The target is a DUF2946 domain-containing protein from Burkholderiales.

Target sequence: MDSAVLQAMSRWPNVPRCTGWLALDQRGQWWMRNHAGPTTWPRDAKGRLDKTDAGPVLHAGLAAFIGRNYTVDATGAWYFQNGPQRVDVSLEAAPWIIRLHHNARAGALWSTHTDQACKVESLWLDDQGQVWLRTDLGPGLLHSADMALLADHLDAPGTQLCLPNAAPLTIGHFTEPPAEFFGFRPDPP

Starting binder sequence: NKNYRRIRRILRNADKYTDEELQKLAEEGFAAIESSDDDEEEDGMTKEEIIQFFYFKYFLILFLRQ

Predicted structure:
Amino acid sequence: MDSAVLQAMSRWPNVPRCTGWLALDQRGQWWMRNHAGPTTWPRDAKGRLDKTDAGPVLHAGLAAFIGRNYTVDATGAWYFQNGPQRVDVSLEAAPWIIRLHHNARAGALWSTHTDQACKVESLWLDDQGQVWLRTDLGPGLLHSADMALLADHLDAPGTQLCLPNAAPLTIGHFTEPPAEFFGFRPDPP
Amino acid sequence: NKNYRRIRRILRNADKYTDEELQKLAEEGFAAIESSDDDEEEDGMTKEEIIQFFYFKYFLILFLRQ
């Protein structure tokens, strides 16, 4: 978190938190609602965020500010600390959307949708064929654009990701809902 | 509601104030809304939701211009 944000929390301890205004989609895009709506972000039958009354955060400075001040509480709820105001985040999928870049000299390079480097501990396939990750920053979902790179480097049985000049990563499977398996809240409490 | 219009005007014109001036004007405006007995809704938002939204906009402006 930014030091100015931490100072603001002490200075204004009673600012009411904000719920239902900010969401993160499964491609790593932030969305802000255009006006007040339900405290739980609306979703379609497939669980995708309803973006009808929302706009994407396209301003790079704002996206960076959100990303620097994005964290989780003890209950598994993810939020943006907007100075002294907690802004709860609704998650289409995971709290982190992960990019994979492979460099022949450096090996596998993993980063978040907030442009933070992370350490990947394990990979997990869901029943829809998506790849989830346990990282040192928390649970992640591999961005769909990077699935081809991953698929091209699976071992023959499909149990490990084997990129050149990188340590192999074991791929598990899970059938539980992702929020239960990884321990996060997709909607604010 | 004149208190909601005042805050909205302050935030819309934020670029015309120093950080110190903006903070003073915004705090006075929030105090006026919070101390008011008027529970008038606006644009389908309750008073509570309106206050949350104005704080959201205010702190974004304050921290982004630094």
């Amino acid at each position: 978190m930014d030091s100015a944000v931490l100072q603001a929390m002490s200075r204004w301890p009673n600012v009411p938190r904000c719920t239902g205004w900010l969401a993160l989609d499964q491609r790593g895009q932030w969305w802000m609602r255009n006006h007040a709506g339900p405290t739980t972000w609306p979703r379609d039958a497939k669980g995708r965020l309803d973006k009808t009354d929302a706009g994407p955060v396209l301003h790079a400075g704002l996206a960076a500010f959100i990303g620097r001040n994005y964290t989780v509480d003890a209950t598994g709820a993810w939020y943006f600390q907007n100075g002294p105001q907690r802004v709860d985040v609704s998650l289409e999928a995971a709290p982190w959307i992960i990019r994979l870049h492979h460099n022949a000299r450096a090996g596998a390079l993993w980063s978040t949708h907030t442009d933070q480097a992370c350490k990947v501990e394990s990979l997990w396939l869901d029943d829809q064929g998506q790849v989830w990750l346990r990282t040192d920053l928390g649970p992640g979902l591999l961005h769909s654009a990077d699935m081809a790179l991953l698929a091209d480097h699976l071992d023959a049985p499909g149990t490990q990701l084997c990129l050149p000049n990188a340590a192999p990563l074991t791929i598990g499977h899970f059938t539980e809902p992702p929020a239960e398996f990884f321990g996060f809240r997709p909607d604010p409490p | 509601n004149k208190n909601y219009r005042r805050i909205r005007r302050i935030l819309r014109n934020a670029d015309k104030y120093t950080d110190e001036e903006l903070q003073k004007l915004a705090e006075e405006g929030f105090a006026a809304i919070e101390s008011s007995d008027d529970d008038e809704e606006e644009d389908g938002m309750t008073k509570e939701e309106i206050i949350q939204f104005f704080y959201f906009k205010y702190f974004l402006i304050l921290f982004l211009r630094q």

Every structure and outcome here is computed rather than measured, so effects on binding are only a model's plausible estimates.

Round 1: what do Y55F, F63M and L64F do to the starting design, our first reference? In binder helix 3, Tyr55 rests on target Val15 and Pro16, Phe63 on Ala4, Val5, Ala8, Phe65 and Gly83, and Leu64 on Leu62 and Phe65.

Result: The design ranks worse. Binder Phe55 keeps its partners and Phe64 adds target His59 and Gly61, but Met63 loses target Ala4 and Val5. A flexible chain may cover this patch less well than a ring.

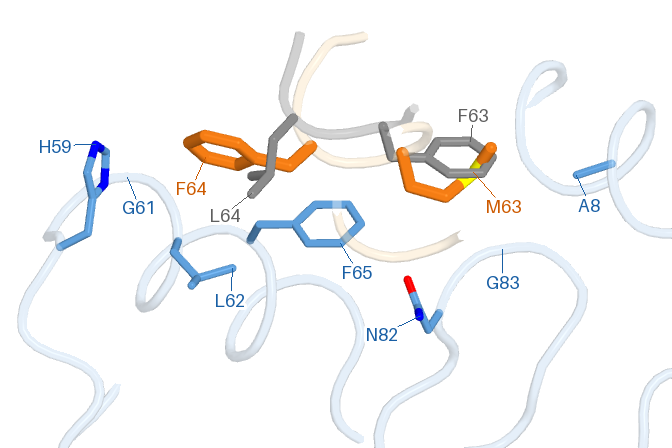
F63M and L64F near target Ala8, Leu62 and Phe65, with old side chains gray, new ones orange and target residues blue. Only one of the repeated predictions is pictured each time, with dashes for its possible hydrogen bonds; the text counts only contacts that most of the models share.

Round 2: how do F59L and Q66E fare? Binder Phe59, in helix 3, lies against target Trp12, Val15, Asn82 and Pro84, while the terminal Gln66 only grazes target Ala4.

Result: The modelled interface deteriorates sharply, with no reliable pose. Since Gln66 made so little contact, the lost ring is the likelier cause.

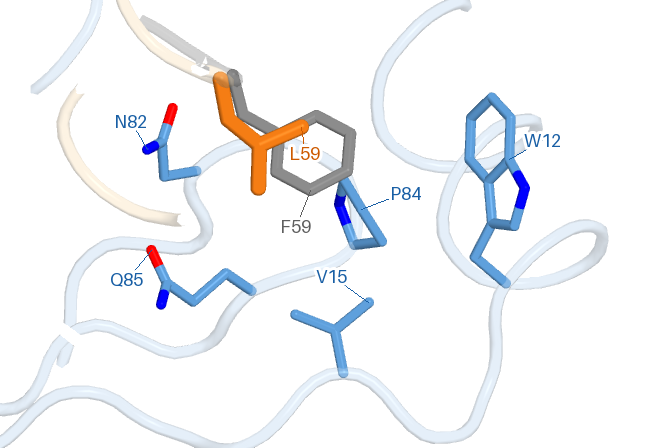
F59L beside target Trp12, Val15, Asn82 and Pro84.

Round 3: what about M45L, Q52Y and F59H? The binder's loop residue Met45 touches target Trp21 and Ala36. Its Gln52 meets target Pro16 and Arg17 and makes a backbone hydrogen bond with Gln85. Phe59 sits by target Trp12.

Result: This variant ranks far worse and cannot be placed confidently. Histidine may be too small and polar for position 59, though the other edits could contribute.

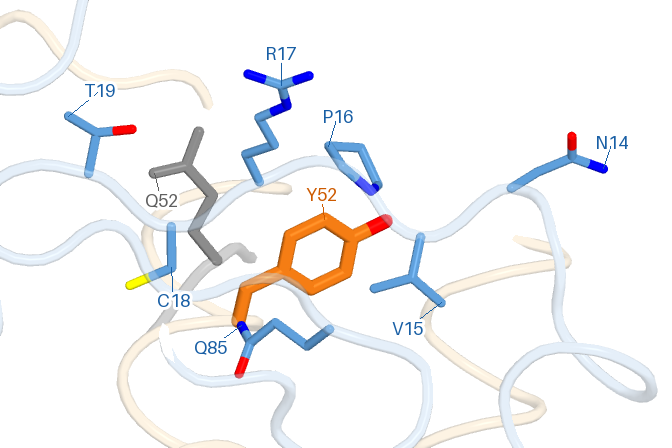
Q52Y near target Pro16, Arg17 and Gln85.

Round 4: where do E27W, M45D and F63W lead? Glu27, in binder helix 2, hydrogen-bonds to target Trp12, Met45 leans on target Trp21, and Phe63 covers the patch around target Ala8.

Result: They lead to a far worse ranking and an uncertain pose. A lost hydrogen bond, a charge against a nonpolar surface and an oversized ring are all possible causes.

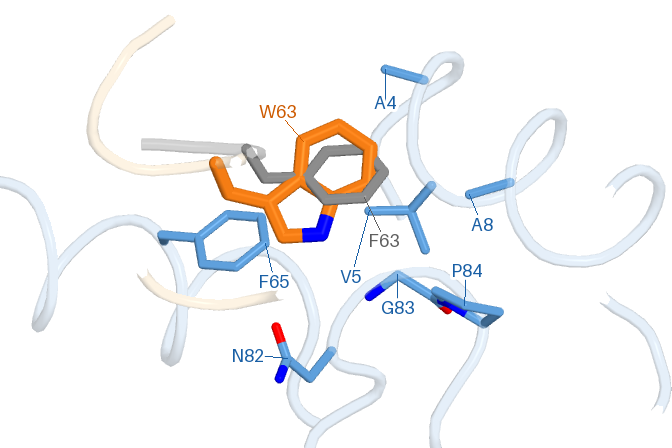
F63W among target Ala4, Val5, Ala8 and Phe65.

Round 5: what comes of I7L, E49Q and F56L? Ile7, in binder helix 1, has no lasting target contact, and Glu49 touches target Ala36. Binder Phe56 contacts target Cys18, Trp21, Met32 and Val87, its backbone hydrogen-bonding with Asn82 and Gln85.

Result: The modelled interface improves, and this becomes the reference. Binder Leu7 and Gln49 behave like their predecessors. Leu56 gives up target Met32 and Val87, but binder Leu60 picks up Met32, and Gln52 hydrogen-bonds to target Trp21. The smaller residue may let the helix settle closer, although no edit is tested alone.

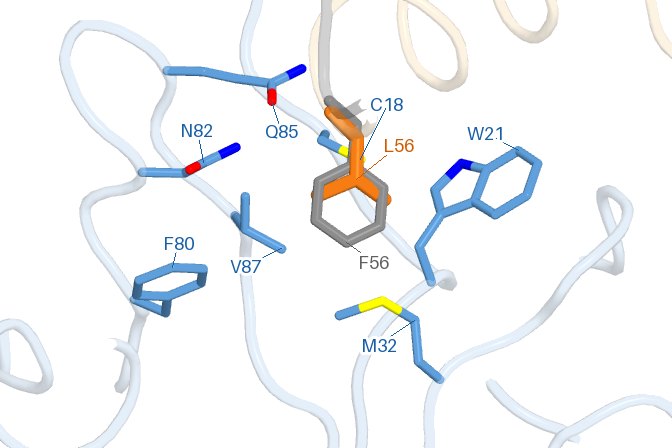
F56L beside target Cys18, Trp21, Met32 and Val87.

Round 6: how does the binder respond to Y55V and L56Q? Tyr55 lies over target Val15 and Pro16, and Leu56 against target Cys18 and Trp21.

Result: It ranks far worse. Binder Val55 trades its partners for target Gln85, Gln56 loses target Trp21, and Phe59 slips off target Val15. A polar amide probably suits the greasy site at 56 poorly.

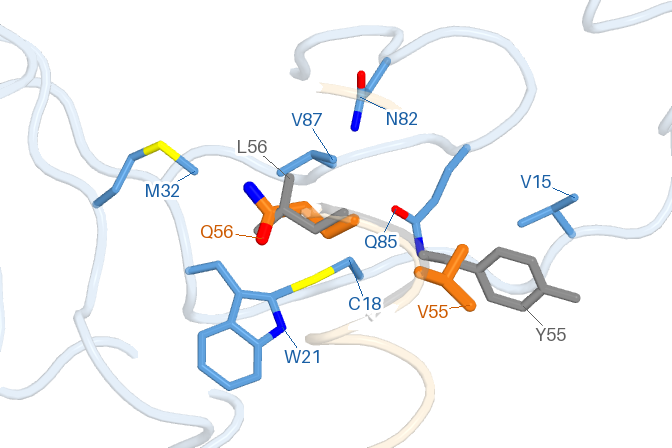
L56Q and Y55V near target Val15, Cys18, Trp21 and Gln85.

Round 7: what happens with Q52N and L64A? Binder Gln52 now touches target Cys18 and hydrogen-bonds with Trp21 and Gln85, while Leu64 rests on target Leu62 and Phe65.

Result: The modelled interface deteriorates. Binder Asn52 swaps target Cys18 and Trp21 for a hydrogen bond to the Arg17 backbone, and Ala64 makes no steady contact. Both side chains may be too short.

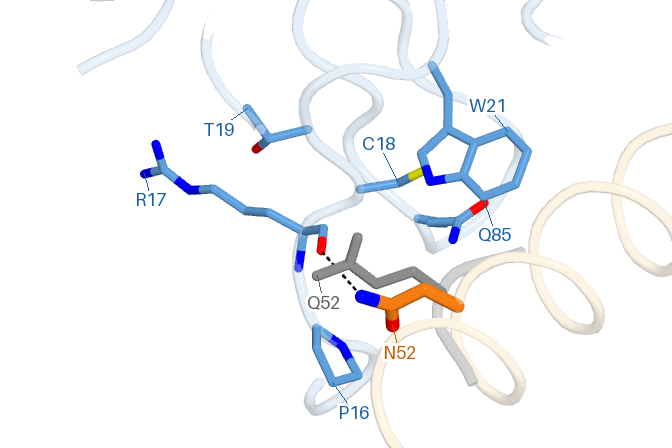
Q52N near target Arg17, Cys18 and Trp21.

Round 8: and Q52N with F53L and F63Y? Binder Gln52 and Phe53 both meet target Trp21, and Phe63 spans target Ala4, Val5, Ala8, Phe65 and Gly83.

Result: The combination ranks far worse. Binder Asn52 shifts as before, and Leu53 still touches target Trp21. Tyr63 hydrogen-bonds to the target's Ala4 backbone but loses Val5 and Ala8, suggesting that its hydroxyl displaces the ring. A new salt bridge from binder Glu27 to target Arg11 does not compensate.

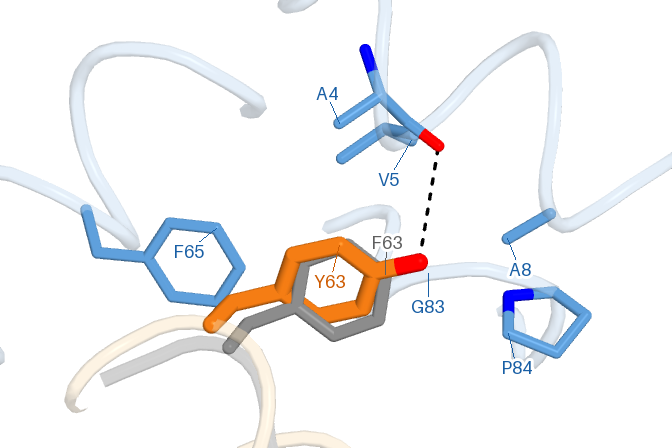
F63Y among target Ala4, Val5, Ala8 and Phe65.

Round 9: what do A26V, S36D and F53Y bring? Ala26 in binder helix 2 and Ser36 in a binder loop have no steady target partners, while Phe53 sits against target Trp21.

Result: The design ranks better and takes over as the reference. Binder Tyr53 stays on target Trp21, and Val26 and Asp36 remain off the interface. Binder Gln52 loses its hydrogen bond to Trp21, and Leu60 loses target Leu62, so the contacts do not explain the gain.

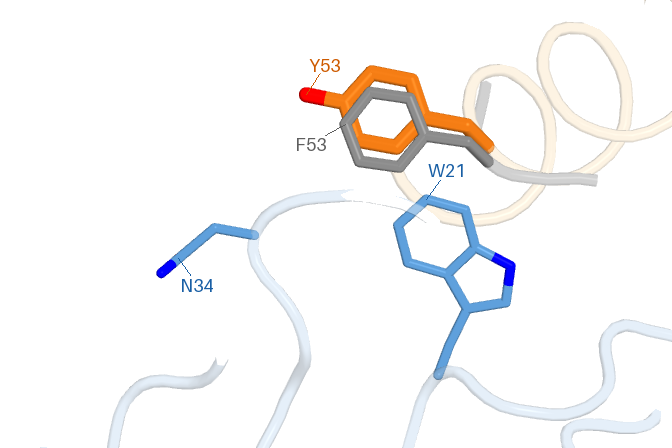
F53Y beside target Trp21 and Asn34.

Round 10: how do Q23W, F63S and L64V play out? Gln23, in binder helix 2, hydrogen-bonds to target Arg11 and touches Trp12. Binder Phe63 and Leu64 share target Phe65.

Result: The modelled interface deteriorates badly, leaving no trustworthy pose. Shrinking both 63 and 64 probably strips nonpolar packing from the helix end.

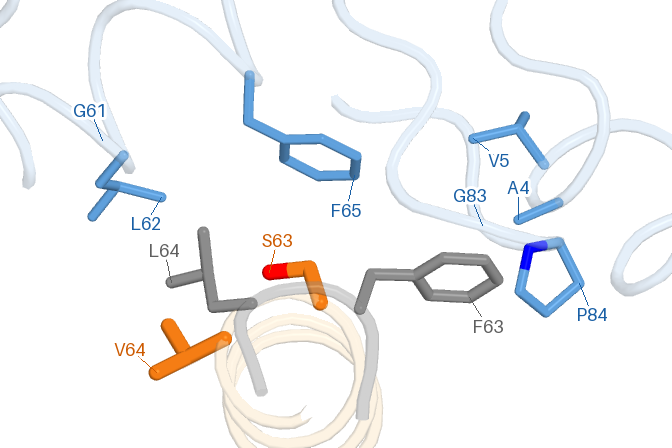
F63S and L64V near target Val5, Leu62 and Phe65.

Round 11: what follows from Q23L, Y55D and L56K? Binder Gln23 reaches target Arg11, Tyr55 covers target Val15 and Pro16, and Leu56 meets target Cys18 and Trp21.

Result: A far worse ranking follows, with no dependable placement. Burying charges against these nonpolar residues is likely costly, and leucine cannot keep the side-chain hydrogen bond at 23.

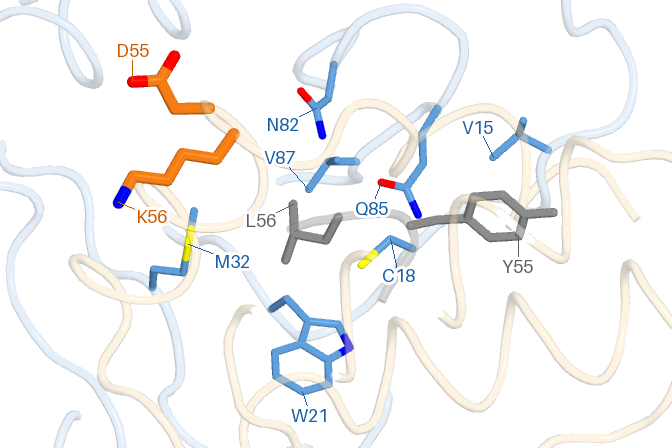
L56K and Y55D, laid onto the earlier design's pose, near target Val15, Cys18 and Trp21.

Round 12: what is the effect of M45Q, F59L and F63Y? Binder Met45 contacts target Trp21 and Ala36, while Phe59 and Phe63 lie near target Pro84 and Gly83, respectively.

Result: The design ranks far worse, and its pose is unresolved. F59L and F63Y have each appeared in a much poorer variant, so suspicion falls on them.

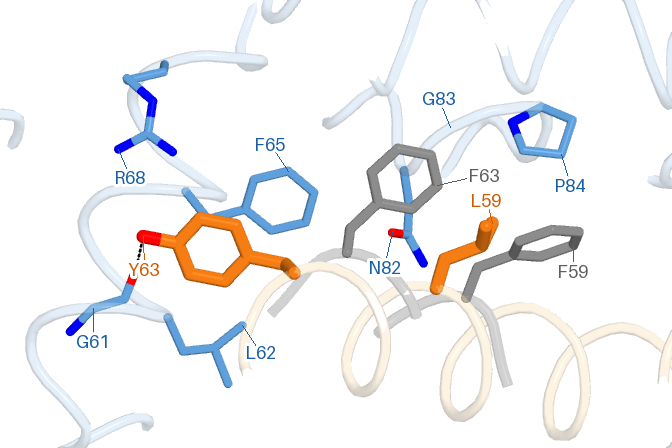
F63Y and F59L near target Phe65, Gly83 and Pro84.

Round 13: what about F30L and E42V? Neither Phe30, in binder helix 2, nor Glu42, in a binder loop, touches the target consistently.

Result: This pair ranks better and is carried into the reference. Neither new residue makes steady contact either, so any benefit is presumably indirect, perhaps through the binder's own fold.

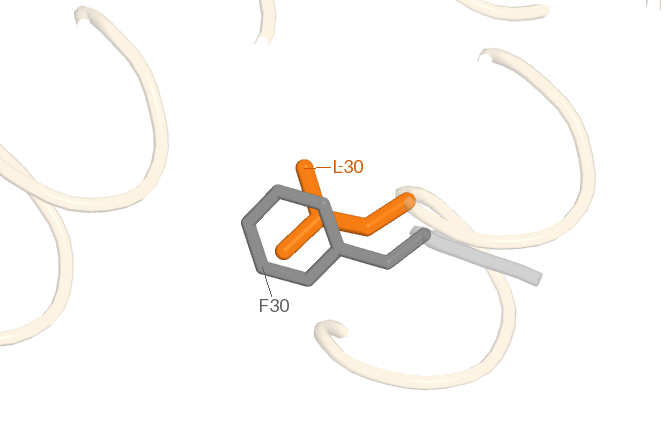
F30L, with no target residue close enough to draw.

Round 14: how do D43H, Y55Q and Y58W compare? Binder Asp43 brushes target His35, Tyr55 rests on target Val15 and Pro16, and Tyr58 skims target Trp12.

Result: The ranking is about level, and the reference stands. Binder His43 has no steady partner and Gln55 makes only glancing contacts, but Trp58 settles onto target Trp12. That gain may offset the loss of the ring at 55.

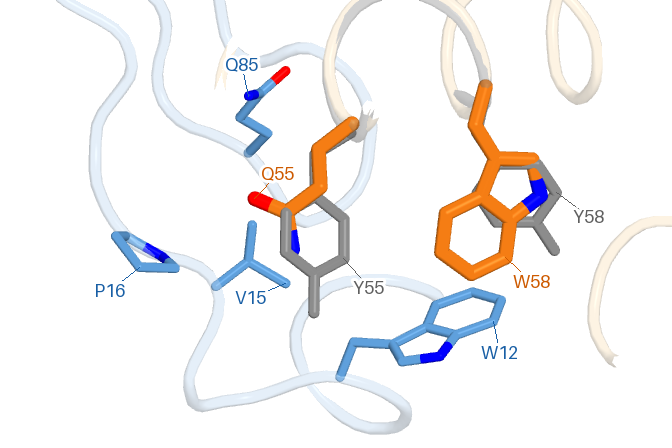
Y55Q and Y58W near target Trp12, Val15 and Pro16.

Round 15: where do Y55N and F59Q take the design? Both binder rings touch target Val15, and Phe59 also meets target Trp12, Asn82 and Pro84.

Result: The modelled interface deteriorates greatly, and no convincing pose emerges. An amide at 55 was tolerated in round 14, which points more toward the edit at 59.

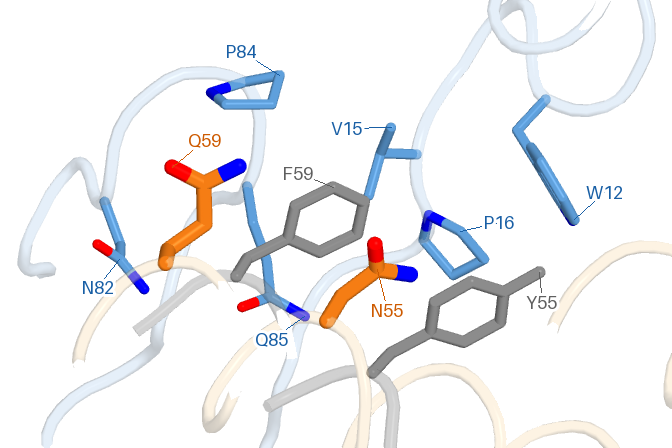
F59Q and Y55N near target Trp12, Val15 and Pro84.

Round 16: what do L56F and F59R do together? Binder Leu56 contacts target Cys18 and Trp21, and Phe59 nestles between target Trp12 and Pro84.

Result: They rank far worse, without a credible pose. The starting design accommodated Phe56, so arginine in the largely nonpolar site at 59 is the stronger suspect.

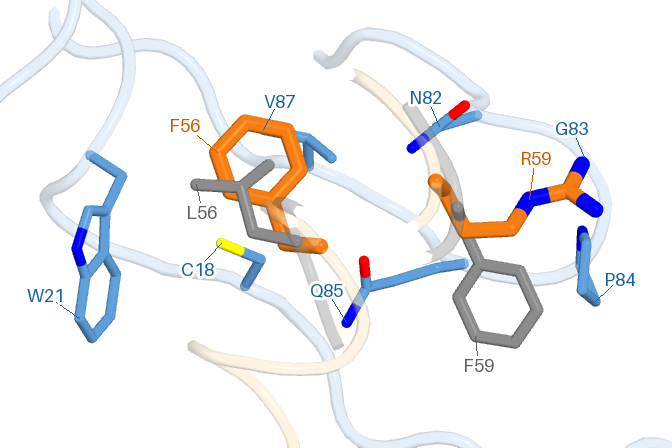
L56F and F59R near target Cys18, Trp21 and Pro84.

Round 17: how do E27D, F59I and L60F turn out? Binder Glu27 now only brushes target Trp12, against which Phe59 lies. Binder Leu60 is surrounded by target Met32, Phe65, Phe80 and Asn82.

Result: The variant ranks far worse, again with no reliable placement. Isoleucine may not replace a flat ring, and phenylalanine may crowd the site at 60.

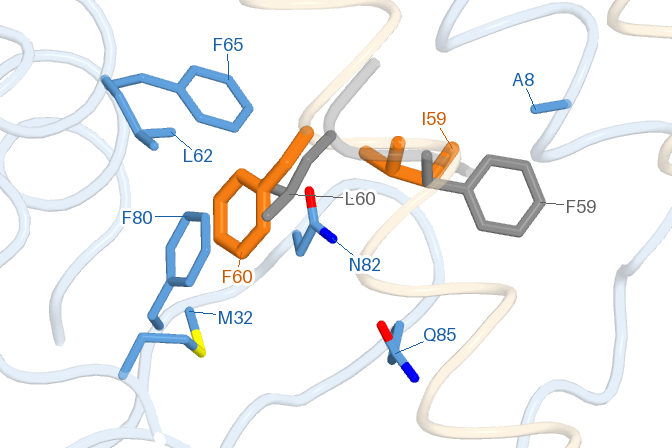
L60F and F59I near target Met32, Phe65, Phe80 and Asn82.

The best design is the reference from round 13, carrying I7L, A26V, F30L, S36D, E42V, E49Q, F53Y and F56L. It ranks far better than the start, and its predicted interface is confident.

Final binder sequence: NKNYRRLRRILRNADKYTDEELQKLVEEGLAAIESDDDDEEVDGMTKEQIIQYFYLKYFLILFLRQ

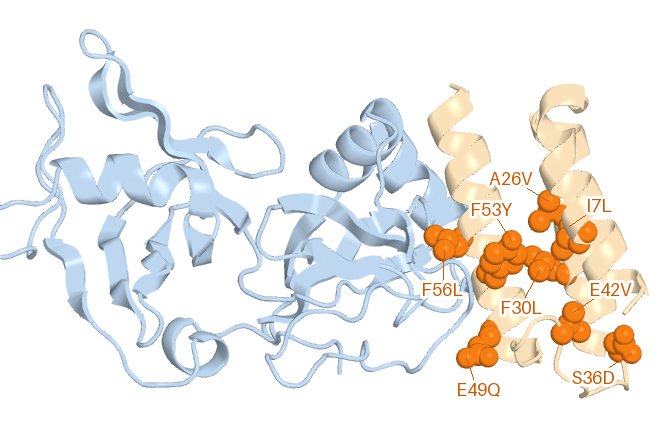
The final complex, with the target pale blue, the binder pale orange and side chains that differ from the start as orange spheres.

What does this target want? The predictions favor a largely nonpolar face on binder helix 3, anchored by Phe59 against target Trp12, Val15 and Pro84, and by Phe63 against target Ala4, Val5, Ala8 and Phe65. Every variant replacing either ring ranks lower, although always with other edits present. Leucine suits binder position 56, against target Cys18 and Trp21, and positions 60 and 64, around target Phe65. The backbone at binder positions 52 and 56 hydrogen-bonds with target Gln85, and at 56 with Asn82 too.

Around this core, the favored design keeps binder Met45 and an aromatic residue at 53 on target Trp21, Gln52 by target Cys18, and Gln23 bonded to target Arg11. Binder Tyr55 covers target Val15 and Pro16, but appears more negotiable. The predictions argue against polar or charged side chains at 56 and 59, other rings at 63, and shorter side chains at 52 and 64. They also suggest that positions away from the interface are worth exploring.